The target is UPF0235 protein A2V59_02205, from the Terrabacteria group.

Target sequence, possibly one domain of the protein: MSSPSSNPPVGATVVVRVTARSAHDRVEGWREGYLVVRTTAPPLEGRANEAVRRLIARAVGVAPSRVQVIRGERAREKTVRVSALLRDDLLRRLRHPDYG

Starting nanobody binder, numbered sequentially along the chain: QVQLQESGGGLVQPGGSLRLSCAASGSMLDLFFIGWYRQVPGKERELVATITFFSDTNFADSARGRFTISRGNAKNTVYLQMNNLKPEDTAVYYCWSRDVFTVQGQTWGQGTQVTVSS

This is the structural model for those sequences.
């Protein structure tokens, strides 16, 4: 019997700190314990979450469907999961997060 | 569980130097951020310097140019070299670390006293 759901989900997480209502959408880098992300989106009705998801997908080089905000949907600190990556691979892809 | 042990504090004259050490247990990924905060009694802890897993550094304005931060060869030890010390640098210095995988992923050491006095 194959039970892929009985194993921990494949993927890795990172905690980001979000600054909404910024002049640009950008992954700024690693500061003060977080990956800092800026977005033009307001912190309303999941718009910041969607902007973060798309920014992380672009920075990591994966389709947006592989990226999910799994905790902190209403908080400045959000936990973002990227499916089908190991933690080390996720961090290497975010090492120099110059967004593009 | 990450554990942090500081050493190297003490009494020094203005203009002098000290080197703080922090020995950390844990995997390198669990120590993604590691560095130093300091606290003067009655005030909140404030950032002094951090270094990431990738060796990127960040410094408070008060430390920039006078302090350097580095990892040891095994990457589980972090050093803060403090030069040209001033009385305003007197504080308890805490080693601090954070993983980047959970919101509650930070750990503090016990602290080491640095006193800059003539």

However plausible they look, all the structures and binding effects here are computed predictions, not measurements.

Does F33->V + F54->Y + D99->S tend to improve or spoil binding? The binder's F33, in CDR1, rests against target W30, R31, G33 and Y34. Its F54, in CDR2, lies on target L91 and R95, and its D99, in CDR3, grazes target G33. The swaps are predicted to spoil binding badly, and no reliable pose emerges. Valine may be too small to replace the ring, but no single swap can be blamed.

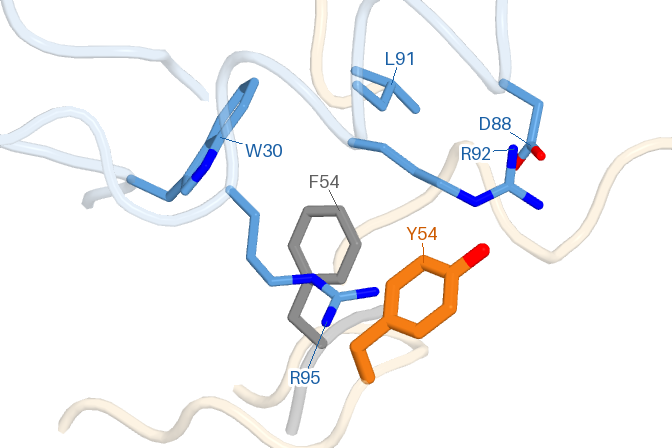
F54->Y overlaid on the earlier pose near target L91 and R95, with the old side chain gray, the new one orange and target residues blue. The close-ups each come from a single predicted structure, whose polar contacts are dashed; the text goes by what most predictions agree on, which may be fewer bonds.

Does F32->G + F54->Y + F101->L raise binding? All three binder rings touch target L91. F32 also meets target W30, while F101 meets target R87 and makes a backbone hydrogen bond to target T13. It doesn't; predicted binding falls steeply, with no dependable pose. Removing two rings at once may leave this hydrophobic patch poorly covered.

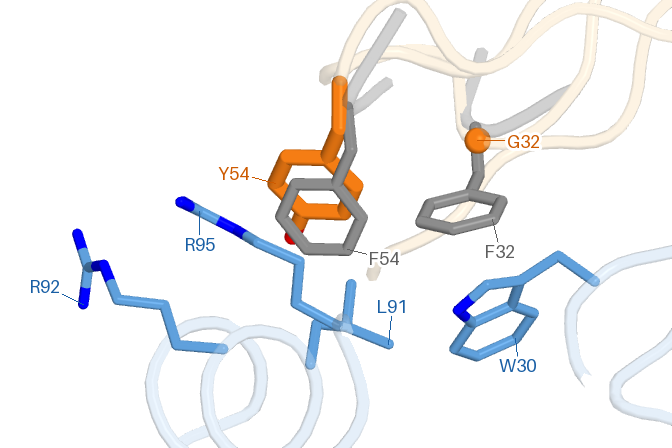
F54->Y and F32->G overlaid on the earlier pose, near target W30, L91 and R95.

Is L29->F + F33->L + F54->S worse at binding than the best design so far? The binder's L29 skims target R87, D88 and L91, while F33 and F54 cover the target's W30 and L91 patches. Yes, it is predicted to be far worse, and it cannot be placed with confidence. Leucine and serine probably lack the broad faces of the rings they replace.

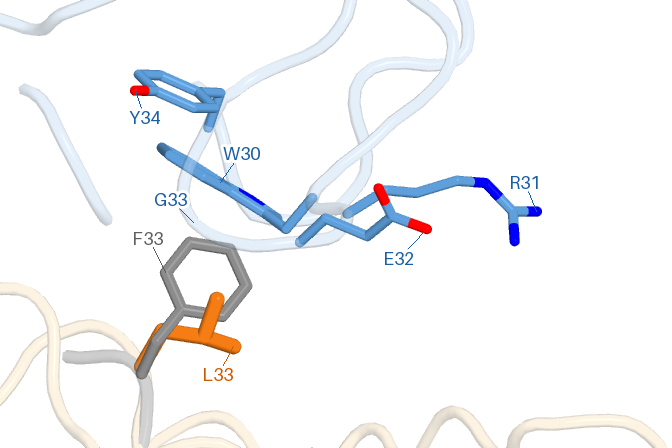
F33->L overlaid on the earlier pose, beside target W30 through Y34.

Is binding lost with D30->E + R98->K + F101->Y? The binder's D30 forms a salt bridge with target R87, R98 lies against target G33 and Y34, and F101 sits on target R87 and L91. Yes, predicted binding declines sharply and the pose becomes uncertain. Each swap preserves charge or aromatic character, so exact length and shape may matter at one or more of these sites.

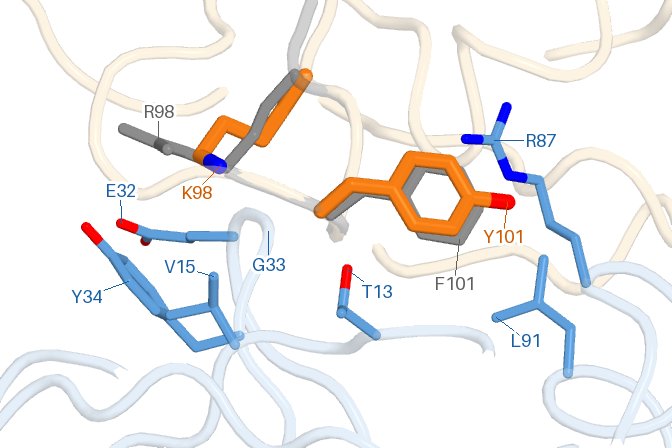
F101->Y and R98->K near target T13, G33, Y34, R87 and L91.

Should F32->Y + T52->Q + F54->L bind worse than the best design so far? The binder's F32 and F54 share target L91, and its T52 just reaches target W30. Yes, much weaker binding is expected, with no trustworthy pose. Added polar bulk near target W30 or the missing ring at binder position 54 could be responsible.

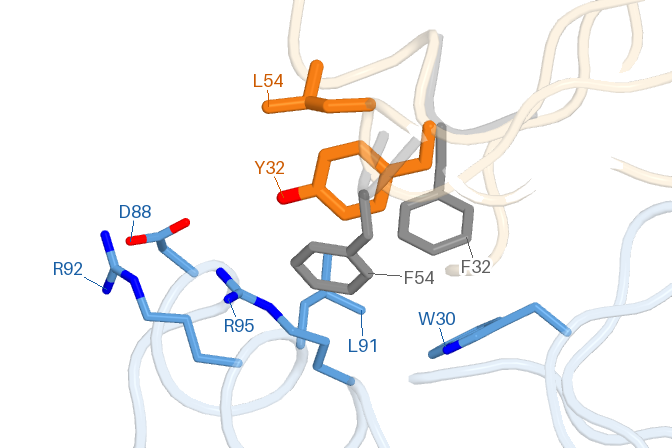
F54->L and F32->Y overlaid on the earlier pose, near target W30, L91 and R95.

Is F33->H expected to increase affinity? It changes only the binder ring lying on target W30, R31, G33 and Y34. No; a large decrease is expected, and no clear pose remains. Histidine is aromatic but smaller and more polar, which suggests that this spot prefers a full-sized hydrophobic ring.

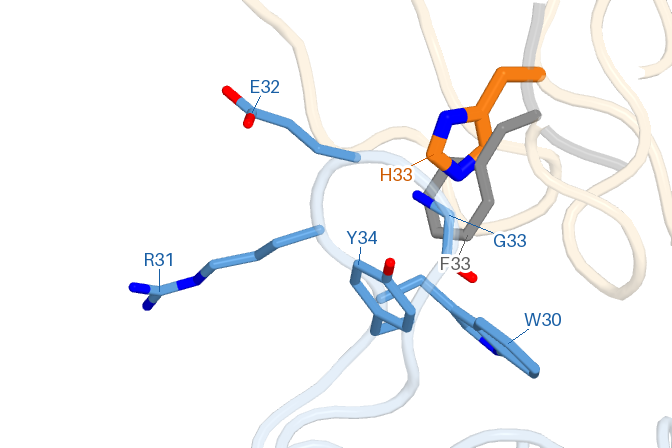
F33->H beside target W30, R31, G33 and Y34.

Does F53->Y + N58->D + V103->P help or hurt binding? In CDR2, F53 has no lasting contact and N58 brushes target R31 and E32, while V103 in CDR3 rests on target V15. It helps, according to the prediction, and this mutant becomes the best design so far. P103 lies against target R71, D58 grazes target R31, and Y53 still has no steady partner. Proline may stiffen the loop and aspartate may suit the nearby arginine, though their effects cannot be separated.

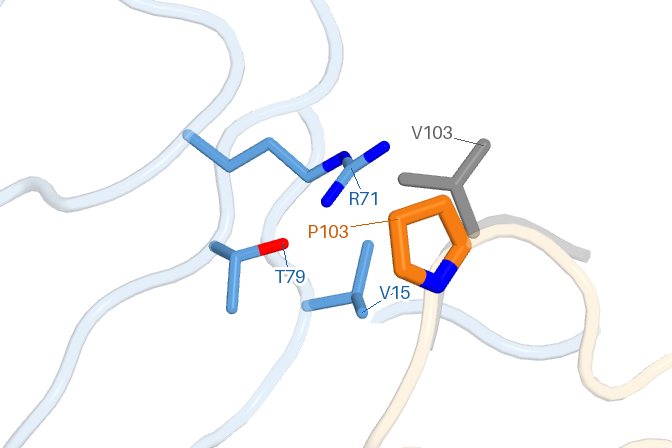
V103->P near target V15, R71 and T79.

Does F33->Y + R98->K + F101->Y strengthen binding? The binder's F33 and R98 meet the target around G33, and its F101 touches target T13, R87 and L91. It doesn't; modelled binding is far weaker, without a credible pose. R98->K + F101->Y has now appeared in two poor mutants, hinting that at least one of the pair fits badly.

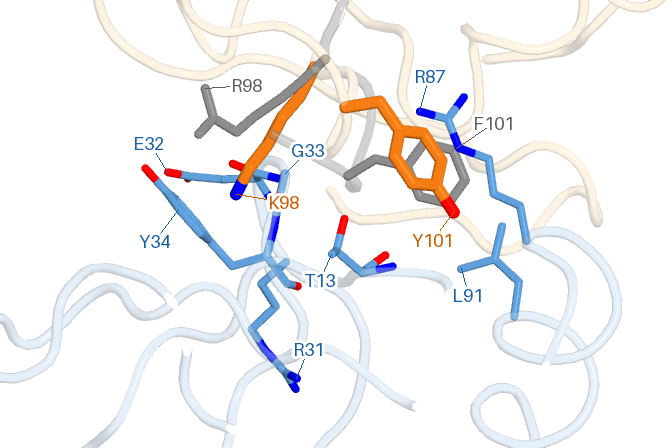
F101->Y and R98->K overlaid on the earlier pose, near target T13, G33, Y34 and R87.

Is F54->R + F101->L + P103->S a poorer binder than the best design so far? The binder's F54 lies along target L91, R92 and R95, with a backbone hydrogen bond to the last. Its F101 covers target R87 and L91, and P103 meets target R71. Yes, it is predicted to be much poorer, and its placement is unclear. An arginine facing a target surface already rich in arginines is one plausible cause.

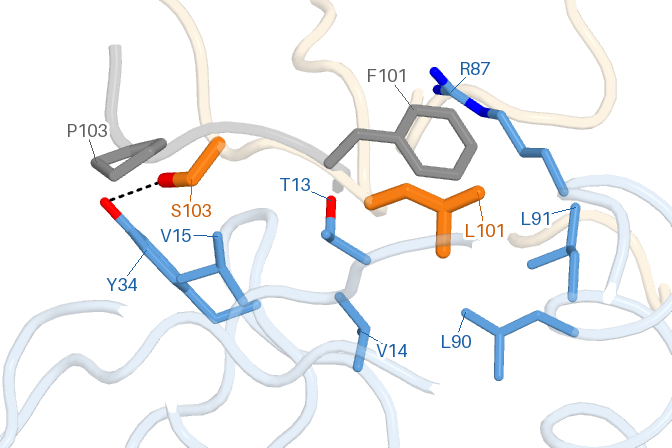
F101->L and P103->S near target T13, V15, R87 and L91.

Is binding lost with R98->Y alone? This CDR3 arginine lies against target G33 and Y34. Yes, computed binding drops heavily, leaving no reliable pose. A rigid, neutral ring probably cannot reproduce arginine's flexible reach or its charged, hydrogen-bonding tip.

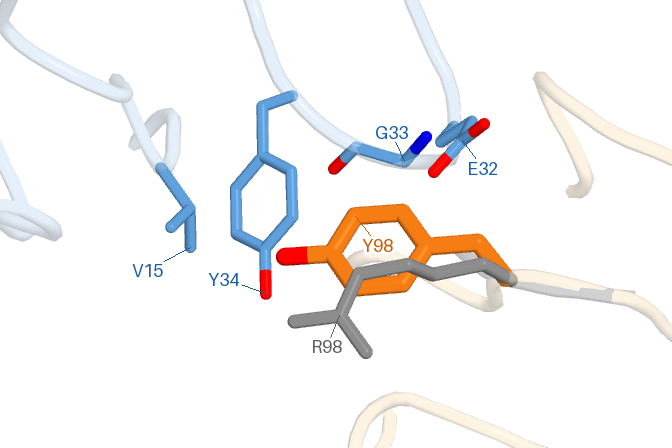
R98->Y overlaid on the earlier pose, near target E32, G33 and Y34.

Should we expect weaker binding from L29->N + F32->L + D99->N? The binder's L29 now rests on target D88, F32 covers target W30 and L91, and D99 only skims target G33. Yes, it is predicted to fall far below the best design so far. With no dependable pose, contacts cannot explain why, though reshaping two CDR1 contacts together may be too disruptive.

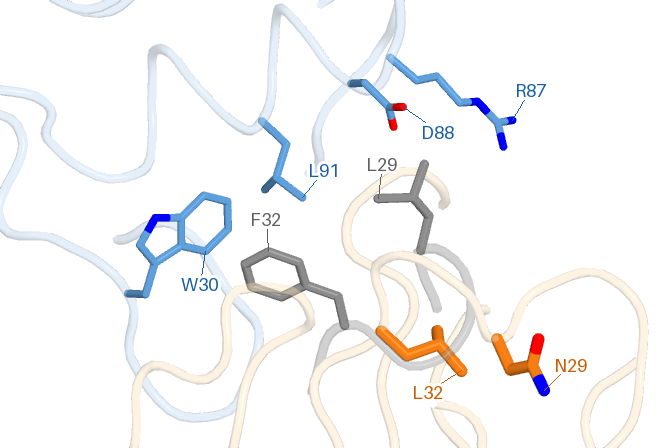
F32->L and L29->N near target W30, D88 and L91.

Is F32->S + P103->A + Q104->N expected to increase affinity? The binder's F32 touches target W30 and L91, P103 touches target R71, and Q104 has no regular partner. No; a steep decrease is expected, and the pose is unresolved. The cause could lie in the lost ring, a looser CDR3 or the combination.

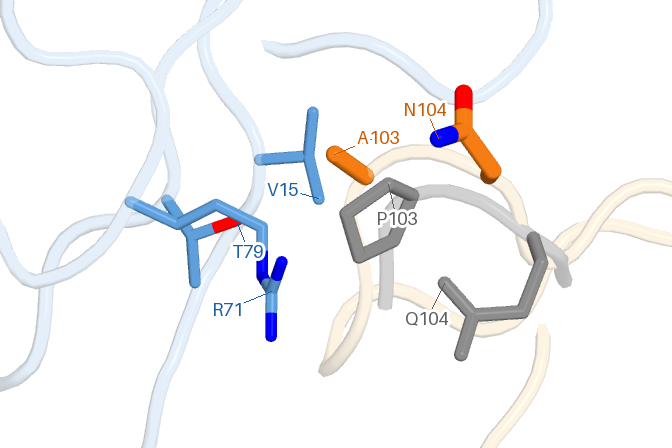
P103->A and Q104->N near target V15, R71 and T79.

Does I34->M + D99->N + T102->V tend to improve or spoil binding? The binder's I34 makes no steady contact, while D99 and T102 graze target G33 and V15, respectively. It improves predicted binding, and all three swaps carry forward. M34 still lacks a partner, N99 brushes target R87 and V102 stays lightly on target V15, while the binder's V100 loses its packing against target V14 and L91. These contacts don't explain the gain, which may come from how the loops are held.

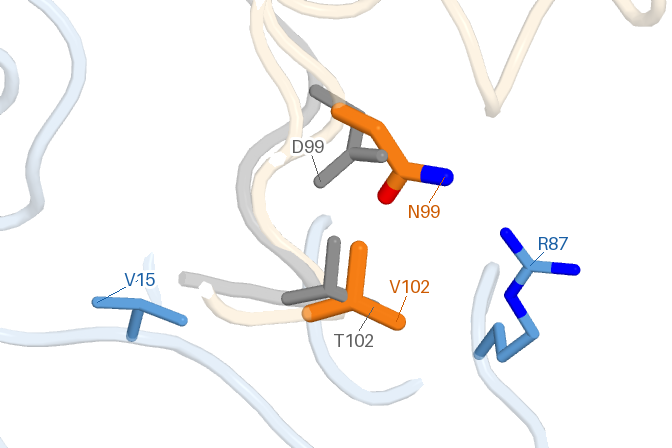
T102->V and D99->N near target V15 and R87.

Does R98->N + F101->P + P103->T raise binding? The binder's R98 now hydrogen bonds to target Y34 and the backbone of target G33. F101 keeps its backbone bond to target T13, and P103 its contact with target R71. It doesn't; predicted binding is much lower, with no convincing pose. Asparagine may be too short to replace arginine, and proline both removes a ring and constrains the backbone.

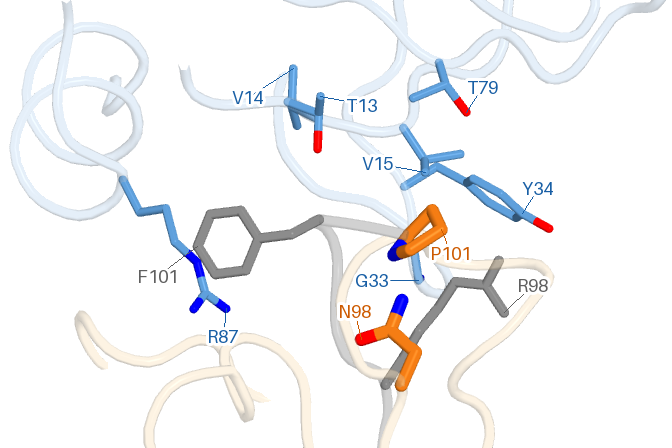
F101->P and R98->N overlaid on the earlier pose, near target T13, G33, Y34 and R87.

Is D56->I worse at binding than the best design so far? This CDR2 aspartate makes only glancing contact with target W30 and R95. No, the predictions are comparable, and the swap is not kept. I56 settles against target H96, the binder's D58 gains a hydrogen bond to the backbone of target E32, and its V100 regains target V14. The added contacts may merely offset the loss of a negative charge near target R95.

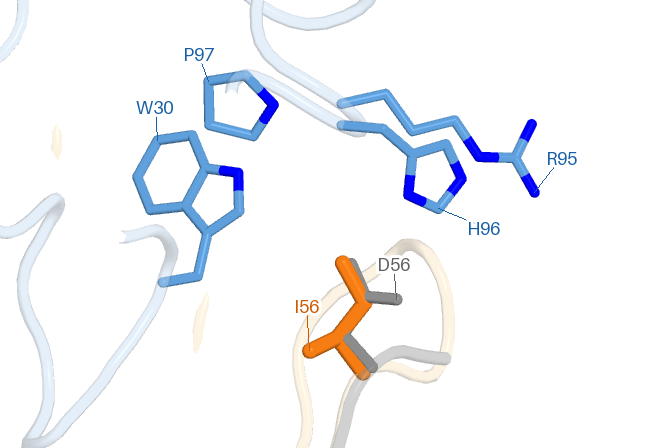
D56->I near target W30, R95 and H96.

Is binding lost with F32->S by itself? The binder's ring here lies against target W30 and L91. No, predicted binding is gained, and this becomes the best design so far. S32 hardly reaches target L91, but other binder residues engage: Y37 hydrogen bonds to target E32, Y53 rests on target L91, and D56 forms a salt bridge with target R95. Meanwhile, binder F33 loses target Y34 and binder W96 loses target G33.

A small side chain may let the binder settle into a better fit. The same swap fared badly alongside P103->A + Q104->N, so those companions or the earlier background probably made the difference. The other poor mutants involving position 32 also carried extra swaps, and none showed that the ring was needed.

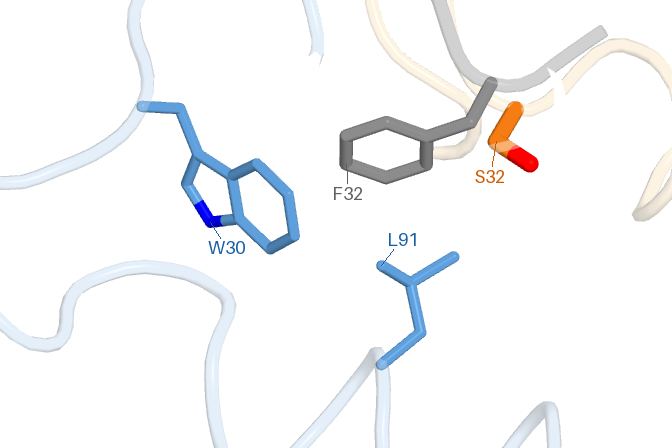
F32->S near target W30 and L91.

Should S55->G bind worse than the best design so far? This CDR2 serine has no consistent contact with the target. No, about the same binding is predicted, and serine stays. Glycine finds no partner either, so the side chain probably contributes little.

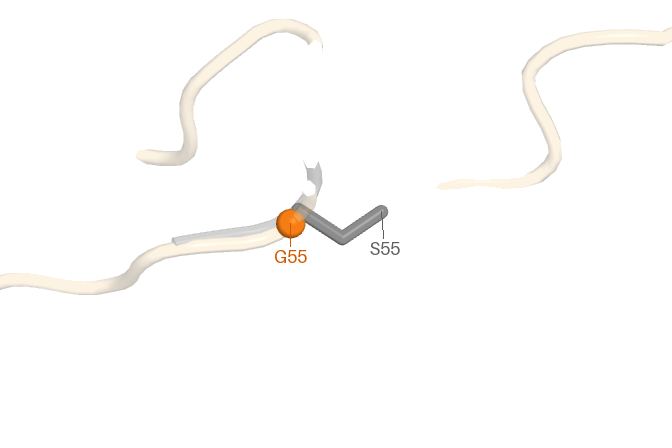
S55->G, with no target residue close enough to be drawn.

Is L31->F + S55->G + Q104->N expected to increase affinity? None of these binder residues touches the target steadily. No; a large decrease is expected. F31 now presses against target D88 and L91, the binder's L29 loses target D88, and G55 and N104 remain unengaged. Since S55->G was neutral alone, the new ring may be displacing a useful contact, although Q104->N also appeared in an earlier poor mutant and cannot be cleared.

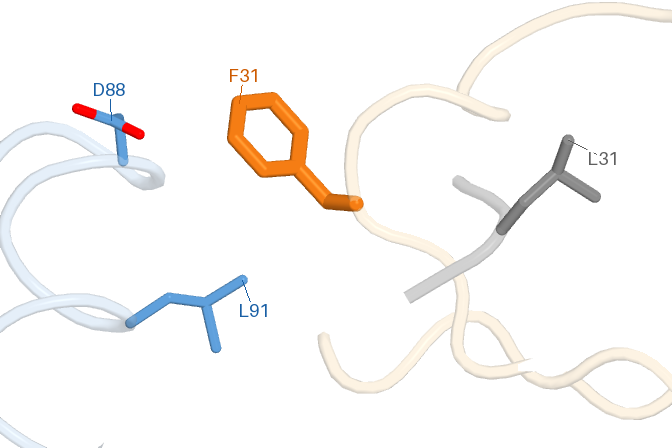
L31->F near target D88 and L91, with the old binder overlaid on the new pose.

Does L29->W + N99->T + V102->I help or hurt binding? The binder's L29 lies on target R87 and D88, while N99 and V102 brush target R87 and V15, respectively. It hurts predicted binding severely, and no firm pose emerges. Tryptophan may be too bulky beside the target helix, though the CDR3 swaps could contribute.

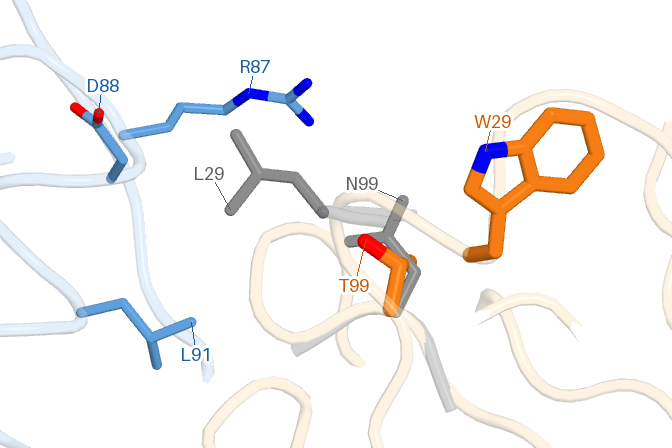
L29->W and N99->T overlaid on the earlier pose, near target R87, D88 and L91.

The best design overall carries F32->S + I34->M + F53->Y + N58->D + D99->N + T102->V + V103->P. It is predicted to bind far better than the starting nanobody, with a confidently modelled interface.

Final sequence: QVQLQESGGGLVQPGGSLRLSCAASGSMLDLSFMGWYRQVPGKERELVATITYFSDTDFADSARGRFTISRGNAKNTVYLQMNNLKPEDTAVYYCWSRNVFVPQGQTWGQGTQVTVSS

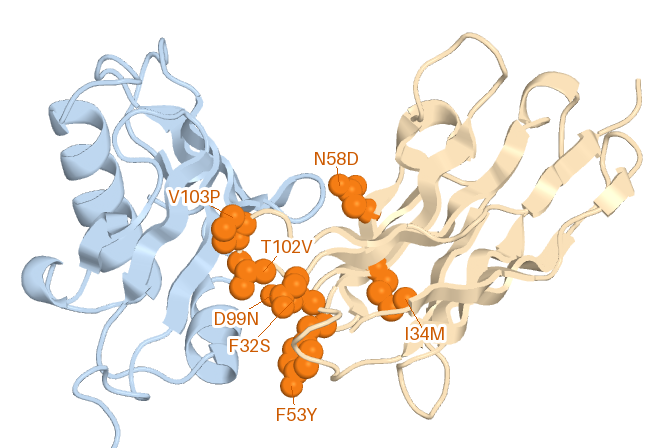
The final complex, with the target pale blue, the binder pale orange and side chains that differ from the start as orange spheres.

The predictions favor a binder with hydrophobic rings in specific places: F33 on target W30 and G33, Y53 and F54 around target L91, and F101 on target R87 and L91. Acidic side chains complement the arginines bordering that patch, with binder D30 pairing with target R87 and binder D56 with target R95. Nearby, the binder's L29 covers target R87 and D88, and a small serine is favored over phenylalanine at binder position 32.

In CDR3, the predictions favor arginine at 98 against target G33 and Y34, along with backbone hydrogen bonds from V100 and F101 to the target strand at V15 and T13. Proline at binder position 103 appears to suit target R71, though it was never tested alone. The binder's Y37, L47 and W96 complete the interface around target E32.

The clearest swaps to avoid in the binder are F33->H and R98->Y, each very costly to predicted binding by itself. Replacing F54 or F101, or adding rings at 29 or 31, also looks risky, though that evidence comes only from combined swaps.